A phenylalanine in the C-terminal tail of the target, a Tir chaperone family protein from Desulfovibrio vulgaris, was the most distinctive residue of the site, meeting the binder through both its backbone and its ring. Every structure and every effect on binding described here came from computation, and none was measured.

Target sequence: MTIRENAQQILDGLAETLQCGPLAFDDANKVDFGIDEDMGAIIYLSEDTSSLVVSIIPGRVDPDDTGLLYDILCGNYMWGFSAGGNMGIDRETGLLSIHRLIELPVDVAGDPMAFPELFAAMVGAARYWRARLAPEGTAPAASGAPTDFSGMIRI

Starting minibinder, 92 residues: GDLYFRLRKIDDSNDYKVLVLFYEEDRSYTFNANATMDPNGKIYVSATVAEDDDPDDEISLTANAVFYEDRGKEYLLVGIIFDGRPYTIELQ

Predicted complex (target, then binder):
Amino acid sequence: MTIRENAQQILDGLAETLQCGPLAFDDANKVDFGIDEDMGAIIYLSEDTSSLVVSIIPGRVDPDDTGLLYDILCGNYMWGFSAGGNMGIDRETGLLSIHRLIELPVDVAGDPMAFPELFAAMVGAARYWRARLAPEGTAPAASGAPTDFSGMIRI
Amino acid sequence: GDLYFRLRKIDDSNDYKVLVLFYEEDRSYTFNANATMDPNGKIYVSATVAEDDDPDDEISLTANAVFYEDRGKEYLLVGIIFDGRPYTIELQ
Repeated sequence: MTIRENAQQILDGLAETLQCGPLAFDDANKVDFGIDEDMGAIIYLSEDTSSLVVSIIPGRVDPDDTGLLYDILCGNYMWGFSAGGNMGIDRETGLLSIHRLIELPVDVAGDPMAFPELFAAMVGAARYWRARLAPEGTAPAASGAPTDFSGMIRI
Repeated sequence: GDLYFRLRKIDDSNDYKVLVLFYEEDRSYTFNANATMDPNGKIYVSATVAEDDDPDDEISLTANAVFYEDRGKEYLLVGIIFDGRPYTIELQ
């Protein structure tokens, strides 16, 4: 199985999980699609380095919001709020990206949910940062916080 | 393996019980602590946790959580560093 064929298996599994139409790399070895109507996702294939780069874009960062810039750096610290990836800002557009490099090949048949779950975690982090980019996004008062949160992930 | 996270409010306070469970083959780790949610909706815990049946098998655990509202829905984003490996969970 070639690296390109392995990458296509990954896209096929993701497309099935997302219940979106088929995903395929274009002539520039990328695929882009929308998430939640207001975020973008881009997946790049590099055959030379046998890797995928997954990038999710929650929105634009105001360069004068130094408090937010600091919080983004804190979110990068030990990948705490970047879902195991890195966050960066495109100087030209101000767009925030959460991106992660995935080494190929991936054993899709042996663990078909590994990549979809990784992608979902990145989308979760992106939703948080999208909320932080909103002009009046603030946490609810502690008295309004729910009494219970729980969940499990495969690792 | 599986990683389970639970955050449970203590009475009507800003204090929470934090539970993290990790299961893999014949290894398991259990972490319990009390933590306070700060005014920005954030919780932080860090500990060394021993394997449930082998006190010499210790790992580091850090959990960061942030409570927030987006578009009328409430979320908890949890970032866990378990034995140097990062994991993220989005809870509603």

That phenylalanine, Phe149, lay in the stretch from Thr147 to Ile155, which paired with the binder's first strand. Binder strands 5 to 7 also covered the target's loop from Met78 to Gly84 and its helix around Tyr128. Each design was built on the best so far and compared with it. This reference was initially the starting sequence.

Design 1 carried L7F/Y87H. Leu7, in strand 1, had shared a backbone hydrogen bond with target Phe149, and Tyr87, in strand 7, had rested against target Ile153 and Ile155. Predicted binding was essentially unchanged, so the reference stayed. Phe7 kept the hydrogen bond and added packing against Phe149, while His87 touched the same isoleucines. Gains along the tail may have been offset by losses at the target helix.

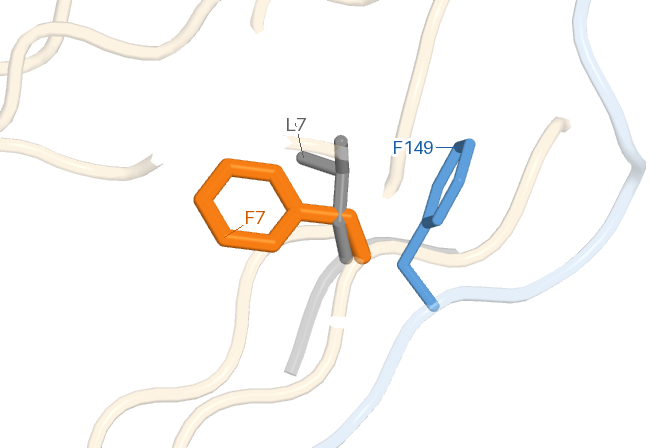
L7F beside target Phe149, with the old side chain gray, the new one orange and the target blue. Dashes in these pictures mark polar contacts in a single prediction; the text follows the consensus of the predictions, so the two can differ.

Design 2 introduced G1L/E90P. The binder's Gly1 had hydrogen-bonded to the backbone of target Ile155, while Glu90, in strand 7, had touched target Gly124 and formed a salt bridge with Arg127. The pair was expected to hurt and was dropped. No reliable pose emerged. Proline lacks a backbone NH and may have disturbed the strand, though G1L could also have contributed.

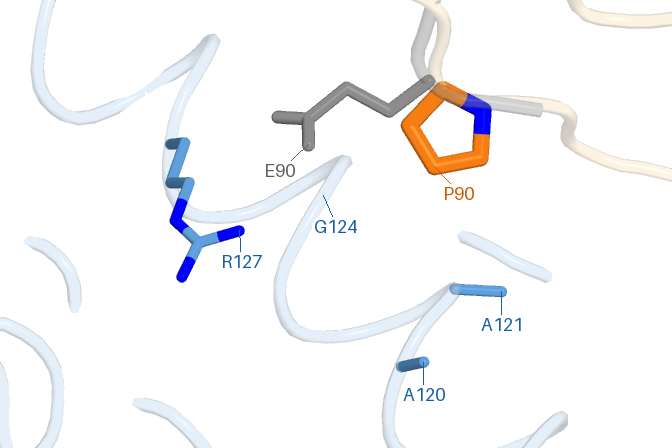
E90P with target Ala120, Ala121, Gly124 and Arg127.

Design 3 combined L76R/T88N. Leu76, in strand 6, had packed against target Phe149, and Thr88, in strand 7, had touched target Ala83 and hydrogen-bonded to its backbone. Predicted binding was much weaker, and neither substitution was kept. The binder could not be placed with confidence. Putting a charge into the nonpolar packing around Phe149 was a plausible cause, although it was not tested alone.

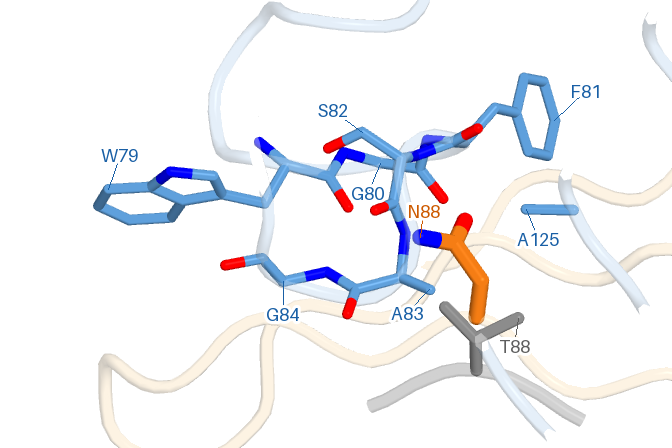
T88N overlaid on the reference pose, with target Trp79 to Gly84 and Ala125.

Design 4 carried F22N/I81W. Phe22, in strand 2, had leaned on target Ile155, and Ile81, in strand 6, on target Met78. This design was predicted to bind far better and became the reference. The binder's Trp81 reached both Met78 and Trp79 of the target, whereas Asn22 only grazed Ile155. Elsewhere, binder Lys42 gained a salt bridge with target Asp71, and binder Tyr16 a hydrogen bond to the backbone of target Pro146. The broad indole ring probably covered the hydrophobic loop more fully, but the credit belonged to the pair.

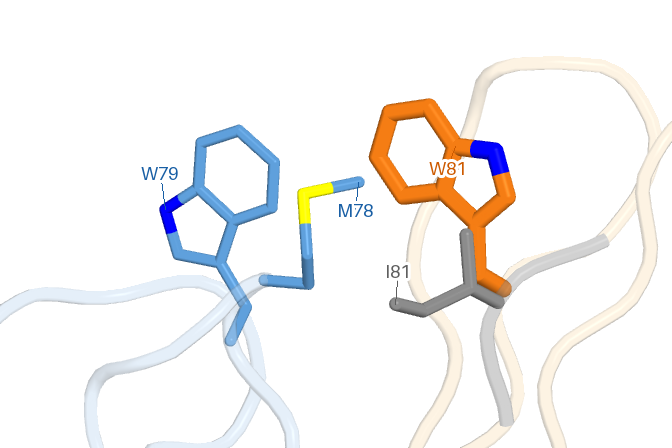
I81W with target Met78 and Trp79.

Design 5 made the substitutions F5W/L77Q. Phe5, in strand 1, had paired through its backbone with target Gly151, and Leu77, in strand 6, had sat among target Phe81, Ala125 and Tyr128. The design was predicted to bind far worse and was discarded. Its pose was uncertain. A polar amide would suit that hydrophobic cluster poorly, and the bulkier tryptophan might have crowded the paired tail.

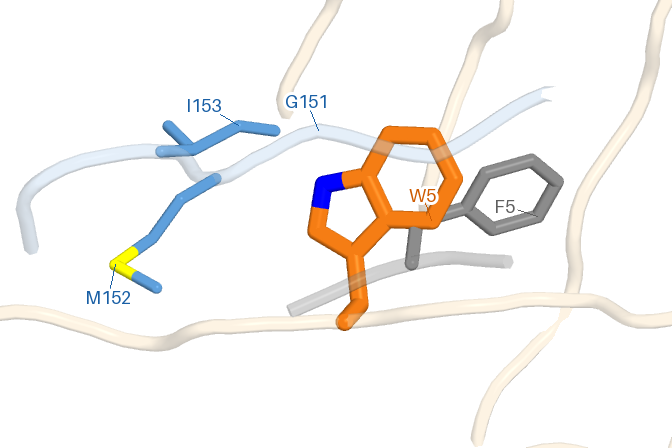
F5W overlaid on the reference pose, with target Gly151, Met152 and Ile153.

Design 6 altered both ends of the binder with D2N/Q92L. Asp2 had touched target Met152, while the terminal Gln92 had scarcely reached target Phe149. Predicted binding was far weaker, and the reference held. No dependable pose was found, and the modest original contacts did not explain so large a loss.

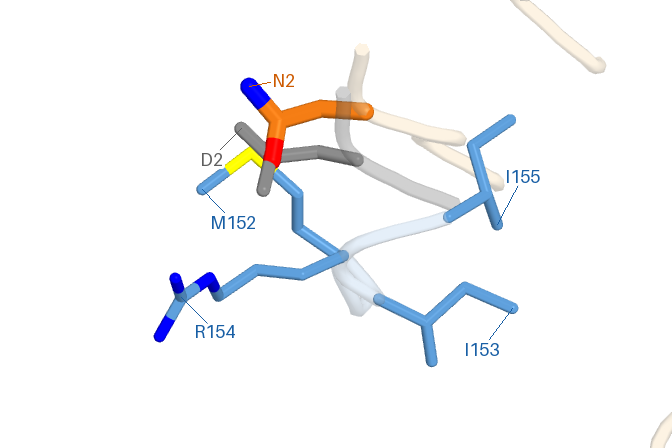
D2N with target Met152, Ile153, Arg154 and Ile155.

Design 7 carried R6M/Q92M. Arg6, in strand 1, had formed a salt bridge with target Asp148 and lain against Ser150, and binder Gln92 had brushed Phe149. These substitutions were expected to hurt and were not retained. Met6 still touched Ser150 but could not pair with the aspartate, and Met92 made no lasting contact. The lost charge pair was the likeliest reason, though binder Tyr16 also lost its hydrogen bond to the tail.

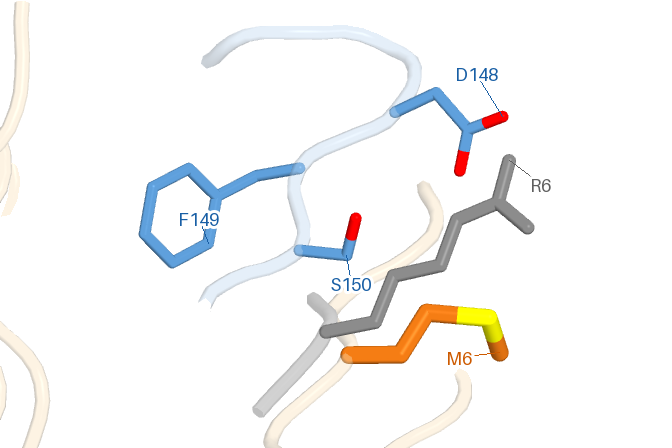
R6M with target Asp148, Phe149 and Ser150.

Design 8 placed E74D/L76I in strand 6, where Glu74 had only skimmed target Gly144 and Leu76 had supported target Phe149. It was predicted to bind much worse and was set aside. No trustworthy pose resulted, despite the conservative chemistry. Isoleucine branches closer to the backbone than leucine, so shape may have mattered beside Phe149, but this design could not separate the two substitutions.

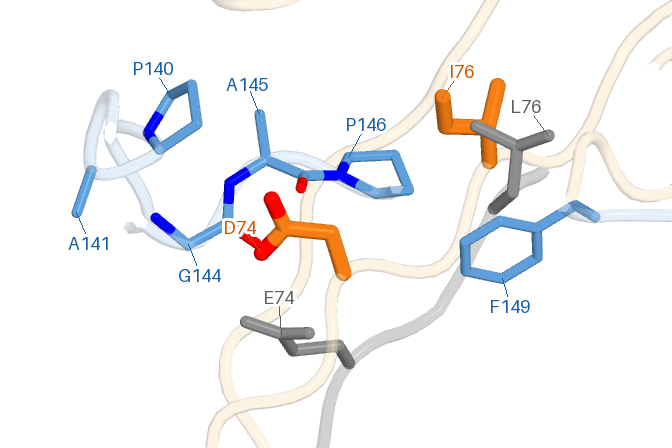
E74D/L76I overlaid on the reference pose, with target residues including Gly144, Pro146 and Phe149.

Design 9 changed neighbors in strand 5 with V66N/F67A. Val66 had contacted target Phe81 and Tyr128, and Phe67 had lain along target Pro140 and Gly144 to Pro146. Predicted binding weakened sharply, leaving the reference in place. The binder's position was unresolved. Making one side chain polar and cutting the other to a methyl group probably removed hydrophobic packing from both patches.

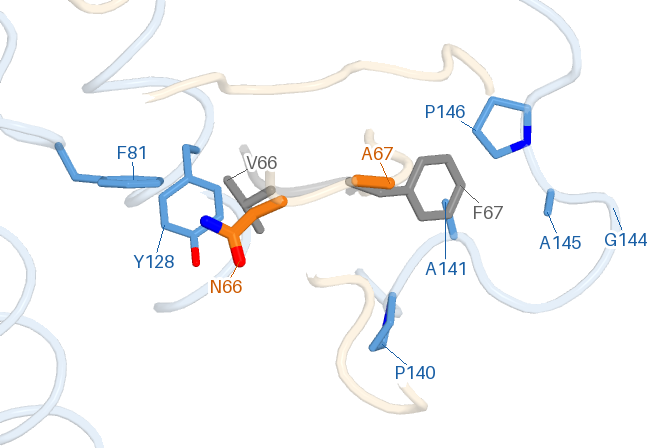
V66N/F67A with target residues including Phe81, Tyr128, Pro140 and Pro146.

Design 10 introduced D70E/G79H. Asp70, in strand 5, had made a salt bridge with target Arg130 and touched Ala131, while binder Gly79, in strand 6, had lightly met target Gly80. The pair was expected to hurt greatly and was dropped. With no reliable pose, the cause remained a guess: glutamate preserved the charge, but histidine may have lacked room so near the target loop.

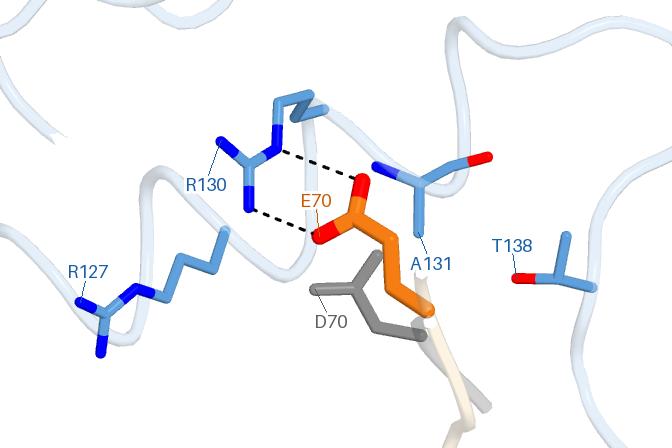
D70E with target Arg127, Arg130, Ala131 and Thr138.

Design 11 combined K9E/L76I. Lys9, in strand 1, had packed against target Thr147 and paired with its backbone, and binder Leu76 had contacted Phe149. Predicted binding was much weaker, and the reference was unchanged. The pose was again uncertain. A second loss involving L76I added to the suspicion against it, although the charge reversal near target Asp148 could also have been costly.

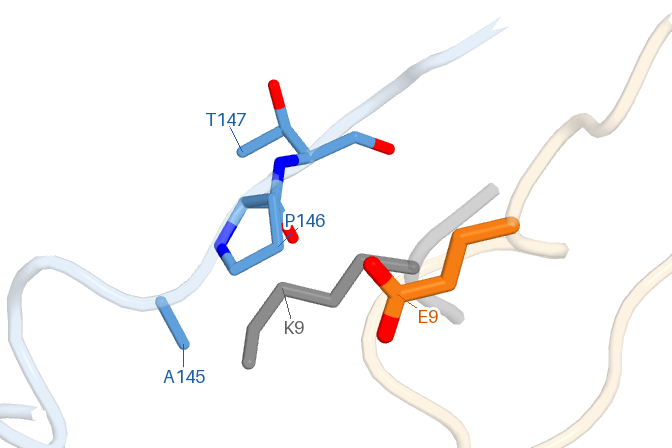
K9E overlaid on the reference pose, with target Ala145, Pro146 and Thr147.

Design 12 carried Y68F/E90V. Tyr68, in strand 5, had rested on target Tyr128 and Ala131, and binder Glu90 had touched target Gly124 while pairing with Arg127. Predicted binding was stronger, and this became the reference. Phe68 packed against Arg127 and Tyr128, and Val90 stayed on Gly124 without the salt bridge. Less polar side chains may have suited this helix face, and valine, unlike proline, favors strands. The lost salt bridge alone therefore seemed an unlikely explanation for design 2.

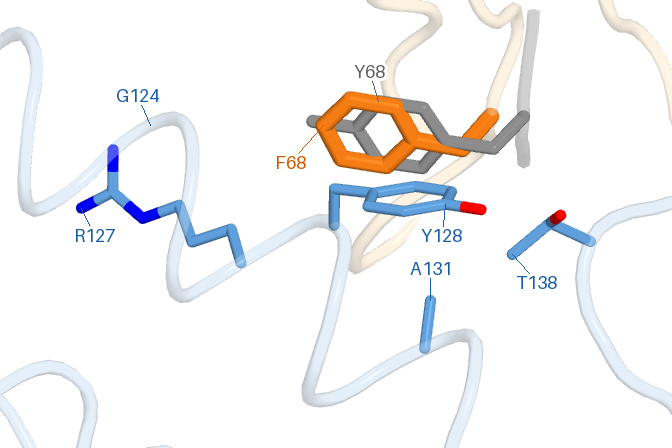
Y68F with target Gly124, Arg127, Tyr128, Ala131 and Thr138.

Design 13 made the substitutions K9R/E74D. Binder Lys9 had held target Thr147 through backbone pairing and packing, and binder Glu74 had made glancing contact with target Gly144, Pro146 and Phe149. The design was predicted to bind about equally well and was not adopted. Arg9 kept the lysine's contacts, and Asp74 settled against Pro146. Tolerance of E74D here pointed to L76I as the likelier problem in design 8.

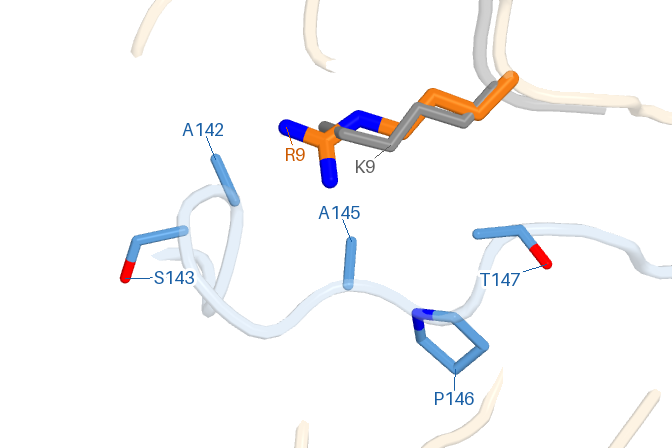
K9R with target Ala142, Ser143, Ala145, Pro146 and Thr147.

Design 14 introduced F67L/Q92D. Binder Phe67 had lain against target Pro140 and Pro146, and binder Gln92 had sat at the fringe of Phe149. The pair was expected to help and was carried forward as the reference. Leu67 packed against Phe149 instead of the prolines, while Asp92 remained marginal. Leucine, which retains much more nonpolar bulk than alanine, may have improved the fit around that ring, though a contribution from Asp92 could not be excluded.

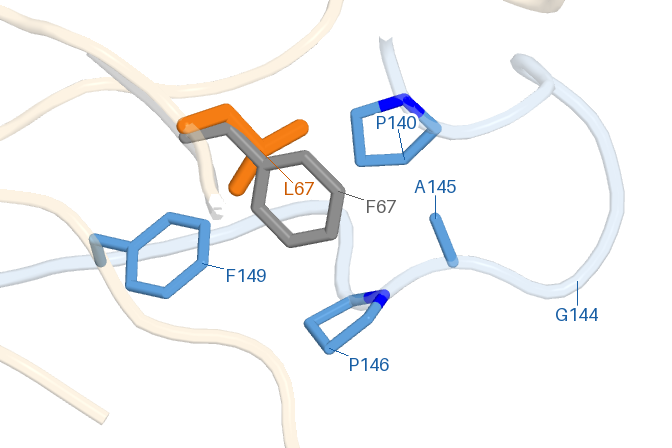
F67L with target Pro140, Gly144, Ala145, Pro146 and Phe149.

Design 15 carried L3M/L91F. Leu3, in strand 1, had paired with the backbone of target Ile153 and packed against Ile153 and Ile155. Leu91, in strand 7, had touched target Phe149 and Ser150. The design was predicted to bind far worse and was discarded. Met3 kept its hold on Ile153, but both it and binder Phe82 lost contact with Ile155. Phe91 extended its reach to target Gly151. The larger ring may have shifted the tail, or methionine may have held its tip less snugly.

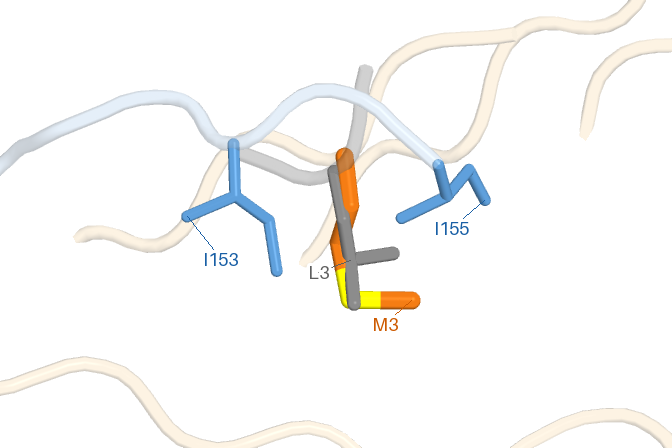
L3M with target Ile153 and Ile155.

Design 16 combined E69H/R71K. Glu69, in strand 5, had hardly touched target Ala131. Arg71, in the following loop, had formed a salt bridge with target Asp36 while lying near the target's like-charged Arg127 and Arg130. Predicted binding was weaker, so the reference stood. His69 touched target Ala141, and Lys71 hydrogen-bonded to the backbone of Asp36 and paired with target Asp38. Binder Lys42 came close to target Arg132, a possible repulsion, but the contacts gave no clear explanation.

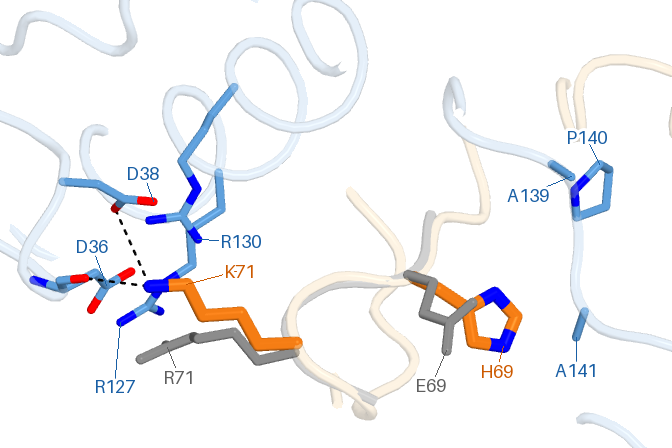
E69H/R71K with target residues including Asp36, Asp38, Arg127, Arg130 and Ala141.

Design 14 was the best overall, having accumulated F22N/F67L/Y68F/I81W/E90V/Q92D. It was predicted to bind far better than the start, with a confidently modelled interface.

Final sequence: GDLYFRLRKIDDSNDYKVLVLNYEEDRSYTFNANATMDPNGKIYVSATVAEDDDPDDEISLTANAVLFEDRGKEYLLVGIWFDGRPYTIVLD

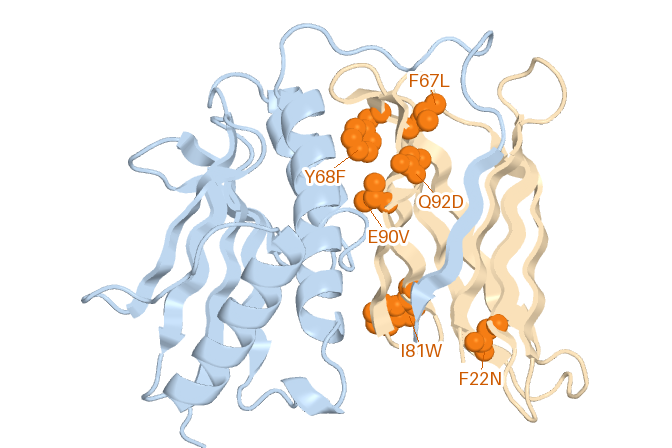
The final complex, with the target pale blue, the binder pale orange and side chains that differ from the start as orange spheres.

Overall, the predictions favored a binder whose first strand paired with the target tail through the backbones of positions 1, 3, 5, 7 and 9, with nonpolar side chains enclosing that tail. Binder Leu67, Leu76 and Leu91 surrounded target Phe149, and binder Leu3 covered target Ile153 and Ile155. Binder Arg6 supplied a positive partner for target Asp148.

On the target's body, they favored binder Val66 and Leu77 against target Phe81 and Tyr128, a large aromatic at binder position 81 over target Met78 and Trp79, and nonpolar residues at binder positions 68 and 90 along the helix. They argued against replacing binder Leu76, even with isoleucine, and against polar residues at binder positions 66 and 77, alanine at 67, bulk at 79, proline at 90 and the L3M/L91F pair. Because every substitution was made with a partner, these preferences for single positions remained inferences.